# Substitutions in a nanobody against a metallopeptidase

The target is a metallopeptidase, possibly a single domain of it: MGHERMAEQLGVTVVSGYPPHGWWGSYDPDRHRIMIRPDLGYIQARSTIWHELGHAHYQHVGCTPKQERQARMWAARHLITPSAFVDAARITDDLISIAHRLSVMPDDVRHFEQSLTLDELLHLRKEINKAHE

The starting nanobody, numbered sequentially along its chain: QVQLQESGGGLVQAGGSLRLSCKASGIILSLYHMTWYRQAPGKERELVALITDGGKTLTVDSVKGRFTISRDNVQNTVYLEMNNLKPEDTAVYYCNAQKRFRLDEYWGQGTQVTVSS

Backbone model:
């Protein structure tokens, strides 16, 4: 599912502008509005939009470390599928190279990995290593 | 050459505590997922606890609240703090190092933990 359809489902508008403090994006819960800097590259903008959609999904009104972790992991799970991660990880073990292959930010890969349960981690490990026959 | 050396096992009364250590040489511990496994006689080796290269810890439900995995990057050592030990925790405990998701892994020789009633 693309981020435009997710924004529609969440009742959120996305506008161009300059968030405070040099932030790439911001979420205004009162207006149901995401603001994204117009000077971001495609990968940066997409990663940022999904992050702010995470705040909208969880209905965050603040900016606590817990809320940021929730938004980051939720965004990473929409940016990266388990099957796409397996395909990339079969080719390289380098995090930056994985991010490049997946067309995501390196932090998106970190947050995807961080979101895994023990069972998911072990399952992905098994799937990645099947390709070394 | 990579070596993982476990220590801290032994005989302990039920309800007691032990701290296992796994000292690594030949690798930088913080670049690896470090795992404690255990194997009781006649049973399959089972995962007990894992600490990721990023420091996230995961434990299986059977030892949750009783066992804690931790890492000291300066000493290049992983620990398993075991509290409220039960006879069913009796096993050989193994340290494992695996780089992220690859099969390139290293095993220690194991340390025996025996919990008597």

All structures and binding effects here are computed predictions, untested by experiment.

## 1. Q98M and F101Y

Do Q98M and F101Y, both in CDR3, give better affinity than the starting design has?

Result: No, predicted affinity is poorer.

Originally, Q98 hydrogen-bonds to target R125, while F101 nestles among target F85, E113, L116, L124, R125 and I128. The mutant has no reliable pose. Methionine gives up glutamine's polar amide, but neither substitution can be blamed individually.

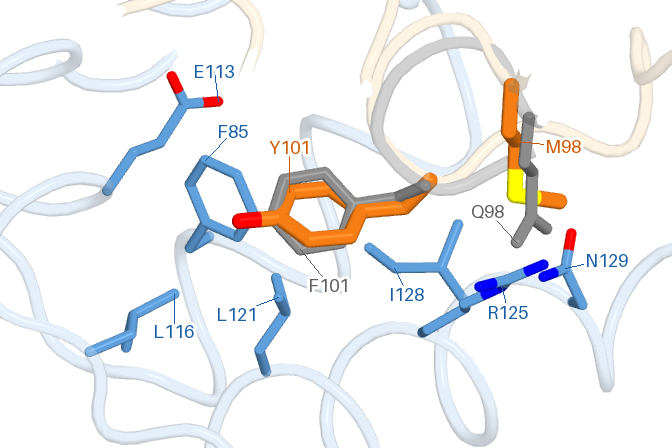
Q98M and F101Y near target F85, E113, R125 and I128, with old side chains gray, new ones orange and target residues blue. Throughout, dashed lines are the polar contacts of just the one model drawn; the description keeps to bonds found in a majority of the models.

## 2. R102Y

Would R102Y help or hurt the interaction?

Result: It is predicted to hurt.

In CDR3, R102 hydrogen-bonds to the target's A89 backbone and H132, and lies against its D93. Tyrosine leaves the binding mode uncertain, perhaps because it lacks arginine's flexible reach and positive charge beside that aspartate.

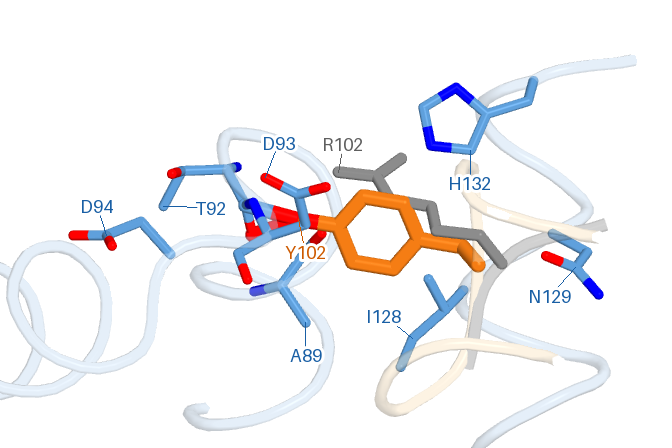
R102Y near target A89, D93 and H132.

## 3. R100L

Is the nanobody a worse binder after R100L?

Result: Yes, it is expected to bind worse.

R100, also in CDR3, forms a salt bridge with target E113. Leucine cannot, and the mutant finds no convincing placement, suggesting that the charge pair helps anchor the loop.

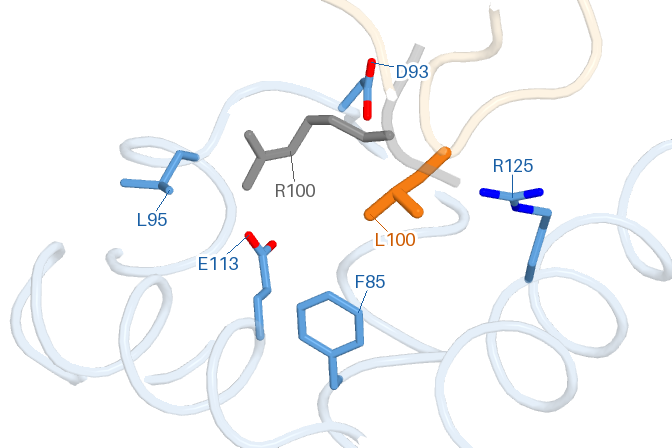
R100L, overlaid on the earlier design's pose, near target D93 and E113.

## 4. F101L

Does F101L improve binding, or is it a liability?

Result: It's a predicted liability.

The F101 ring occupies a largely hydrophobic patch that includes target F85, L116 and I128. Leucine is greasy too, yet gives no dependable complex. It may be too small to replace a broad, flat ring.

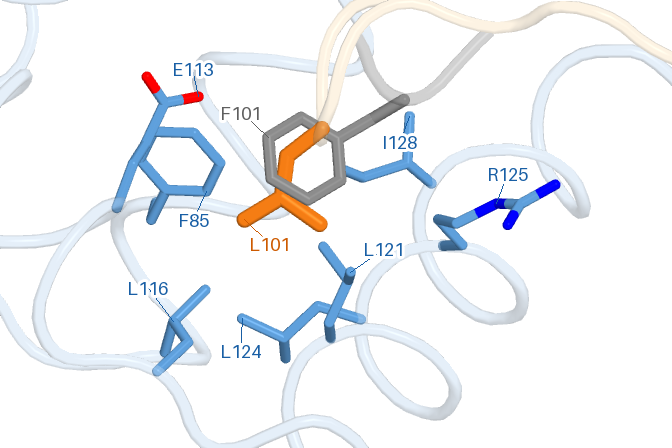
F101L among target F85, L116, L124 and I128.

## 5. L50D and L103F

True or false: L50D with L103F strengthens binding.

Result: False; modelled binding gets weaker.

L50 in CDR2 rests on target L121. L103 in CDR3 touches target N129 and hydrogen-bonds to it through the backbone. The mutant's pose is unresolved. A charge facing leucine could be costly, as could extra bulk at 103, and this pairing cannot separate them.

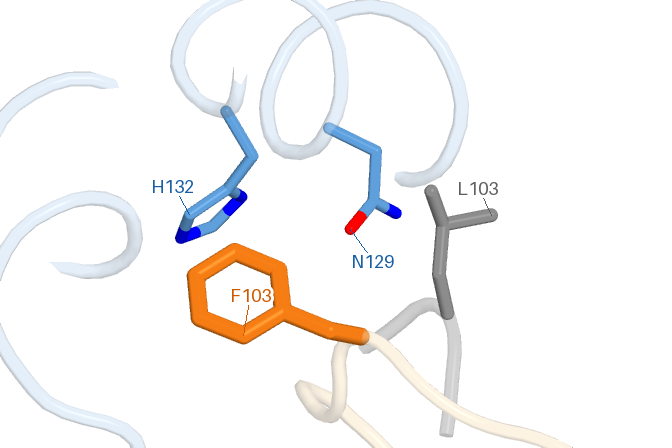
L103F, overlaid on the earlier design's pose, beside target N129 and H132.

## 6. K56H

Does K56H, in CDR2, favor or disfavor binding?

Result: It strongly favors predicted binding, and the mutant becomes the working design.

K56 hydrogen-bonds to the target backbone at Q114 and L116. Histidine retains the Q114 bond and also packs against that residue, so its ring plausibly adds snugness to a polar contact. Elsewhere, binder L58 gains contact with target T117, while binder R102 loses its bond to target H132.

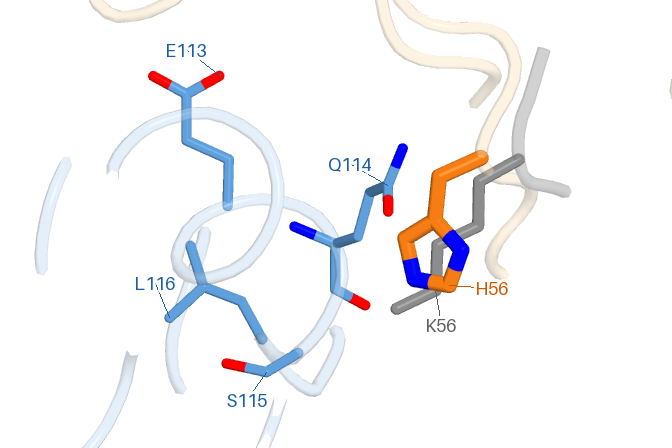
K56H beside target Q114 and L116.

## 7. F101L with H56 in place

Does F101L give better affinity than the working design has?

Result: No, computed affinity is much poorer.

F101 still sits against target F85, E113, L116, R125 and I128, and leucine again yields no trustworthy pose. The same result in a second background supports a need for an aromatic ring.

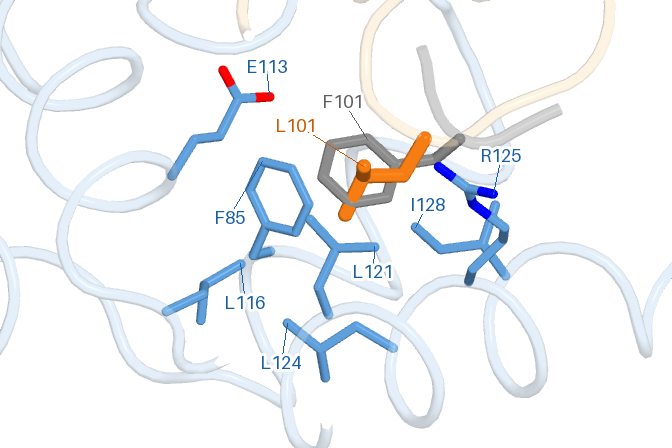
F101L near target F85, E113, R125 and I128.

## 8. L58D

Would L58D help or hurt the interaction?

Result: It is predicted to hurt badly.

L58 in CDR2 lies across target T117, L118 and L121. With aspartate, the nanobody cannot be placed reliably. Covering those two leucines with a carboxylate probably costs hydration and offers little in return.

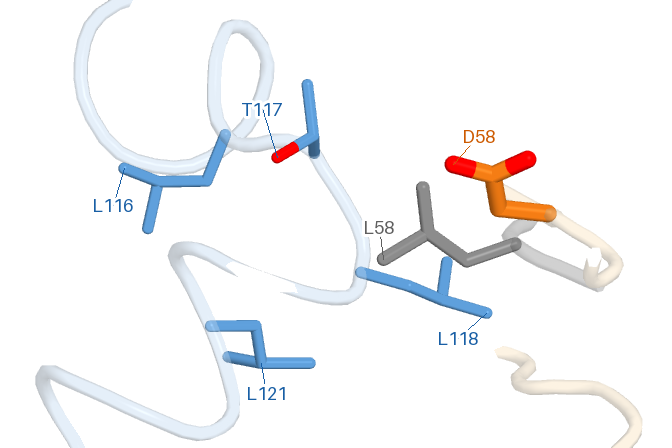
L58D facing target T117, L118 and L121.

## 9. Q98Y

Is the nanobody a worse binder after Q98Y?

Result: Yes, far worse in the prediction.

Q98 both touches and hydrogen-bonds to target R125. Tyrosine could in principle stack against arginine, but no clear binding mode emerges. Its rigid ring may not fit where the slimmer glutamine does.

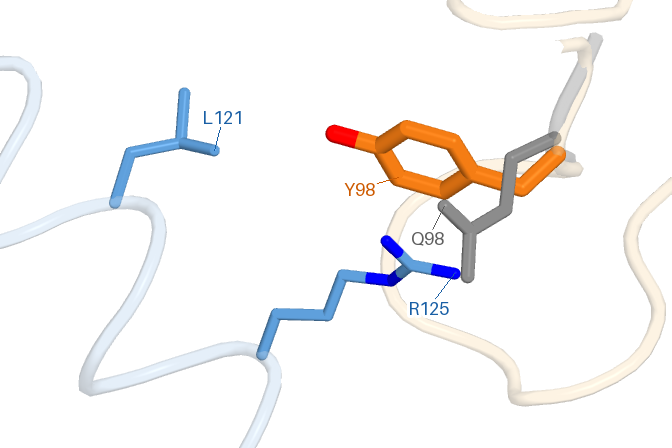
Q98Y near target L121 and R125.

## 10. F101Y

Does F101Y alone improve binding, or is it a liability?

Result: It improves modelled binding and joins K56H in the working design.

Like phenylalanine, tyrosine contacts target F85, E113 and I128 and makes a backbone hydrogen bond to target N129. It adds a hydrogen bond to E113, which may outweigh reduced packing on target L116 and R125 and a lost bond between binder H33 and R125. This casts suspicion on Q98M in mutant 1, although that mutant also lacked H56.

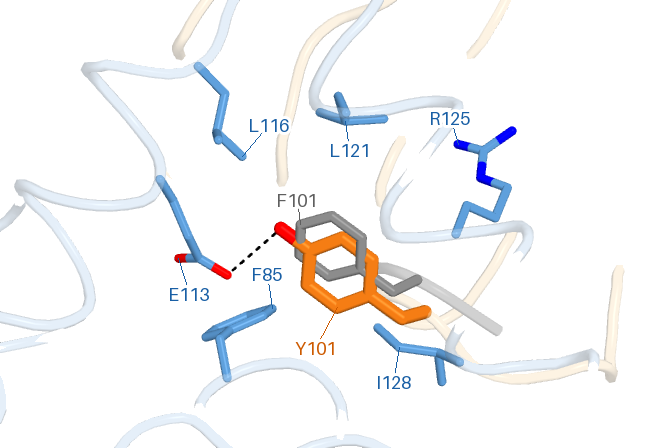
F101Y among target F85, E113 and I128.

## 11. Q98R and D104L

True or false: Q98R with D104L, both in CDR3, strengthens binding.

Result: True, predicted binding improves greatly, and the working design takes both.

R98 still packs against target R125, but trades glutamine's hydrogen bond for a close approach of two positive charges. Position 104 makes no lasting target contact as either aspartate or leucine. These contacts do not explain the gain, and neither substitution can claim it alone.

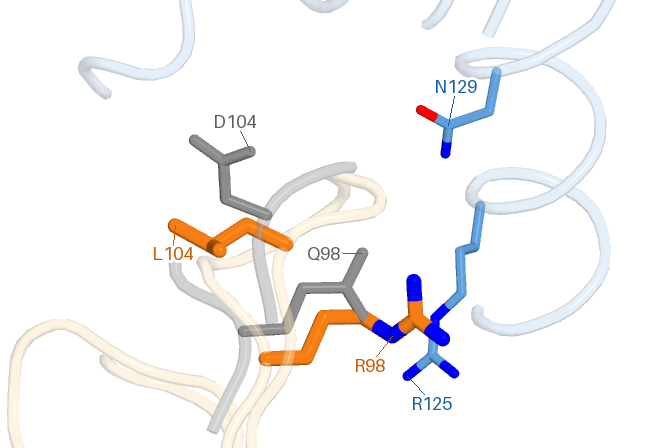
Q98R and D104L with target R125 and N129.

## 12. H56N

Does H56N favor or disfavor binding?

Result: It disfavors binding in the model.

In the working design, H56 bonds to the target backbone at both Q114 and L116 and leans on Q114. Asparagine only grazes target E113, Q114 and L116, and may be too short to bond where lysine and histidine can. A new hydrogen bond from binder R102 to the target's T92 backbone does not compensate.

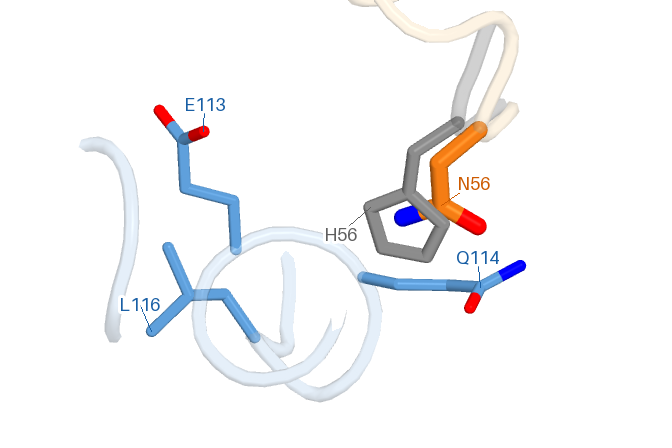
H56N beside target E113, Q114 and L116.

## 13. R98V

Does R98V give better affinity than the working design has?

Result: No, predicted affinity falls sharply.

Valine still touches target R125 and removes the like-charge pairing. Binder Y101 gains packing on R125 and binder L103 a backbone bond to target N129, but binder R100 loses a salt bridge with target D93. Arginine at 98 therefore matters relative to valine, possibly by shaping CDR3.

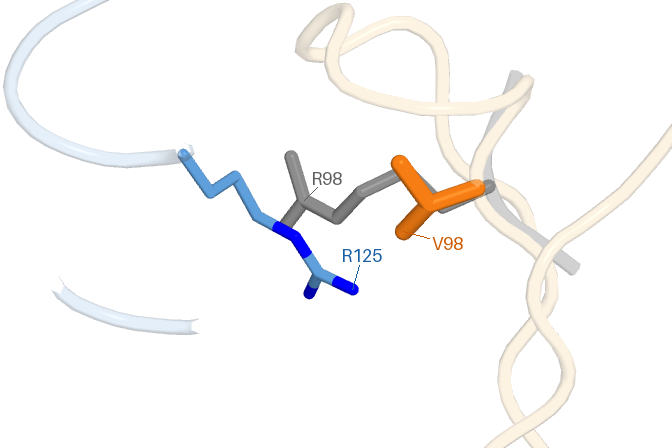
R98V beside target R125.

## 14. L58R

Would L58R help or hurt the interaction?

Result: It is expected to hurt severely.

Replacing the leucine that covers target T117, L118 and L121 leaves no credible docked arrangement. Both charges have now fared poorly here, suggesting that this surface needs a nonpolar partner.

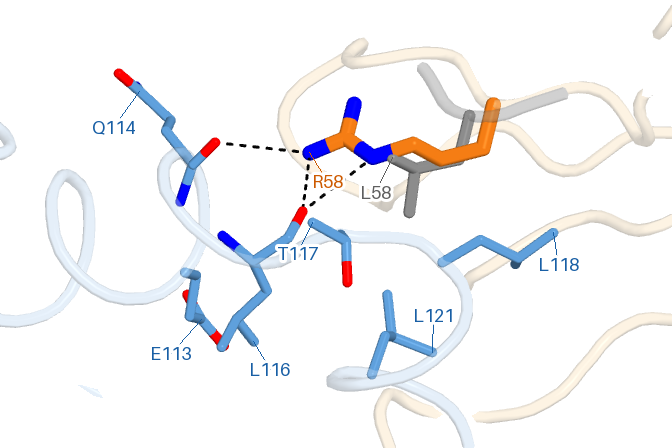
L58R near target T117, L118 and L121.

## 15. R98F

Is the nanobody a worse binder after R98F?

Result: Yes, its computed binding is much worse.

Phenylalanine removes the positive charge next to target R125, but the arginine's packing gives way to an uncertain pose. Together with the methionine, tyrosine and valine mutants, this suggests that position 98 prefers a flexible side chain with a polar tip.

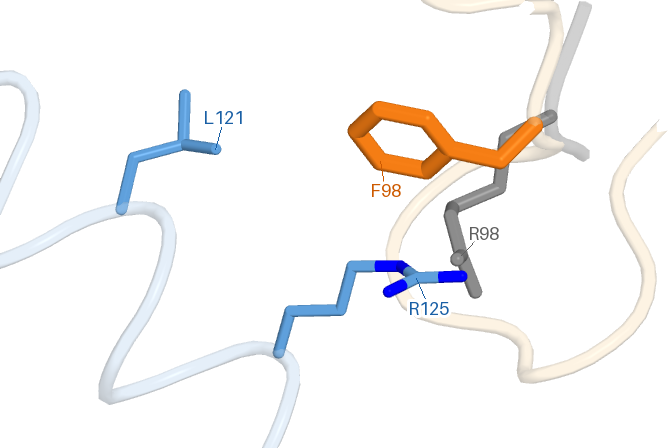
R98F near target L121 and R125.

## What this target wants from a binder

The best design carries K56H, Q98R, F101Y and D104L. It has a confidently modelled interface and is predicted to bind far better than the start: QVQLQESGGGLVQAGGSLRLSCKASGIILSLYHMTWYRQAPGKERELVALITDGGHTLTVDSVKGRFTISRDNVQNTVYLEMNNLKPEDTAVYYCNARKRYRLLEYWGQGTQVTVSS

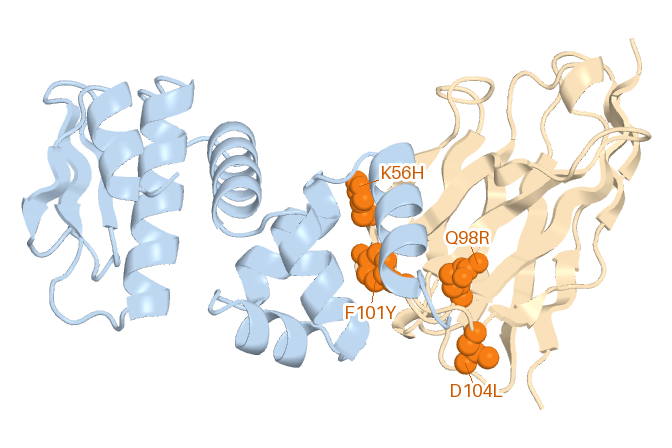
The final complex, with the target pale blue, the binder pale orange and side chains that differ from the start shown as orange spheres.

In CDR3, the predictions favor an aromatic residue at 101, preferably tyrosine, which packs on target F85 and I128 while hydrogen-bonding to E113. They favor arginines on either side: binder R100 pairs with target D93 and E113, and binder R102 reaches the target's A89 backbone. Position 98, against target R125, does best with a long polar side chain, although arginine's advantage over glutamine is never separated from D104L.

In CDR2, they favor histidine at 56 to engage the target backbone at Q114 and L116, and leucine at 58 to cover target T117, L118 and L121. Binder L47, L50 and L103 also make packing contacts, but none is tested alone.

The predictions argue against either charge at binder position 58, asparagine at 56, aromatic or small nonpolar residues at 98, leucine at 100 or 101, and tyrosine at 102.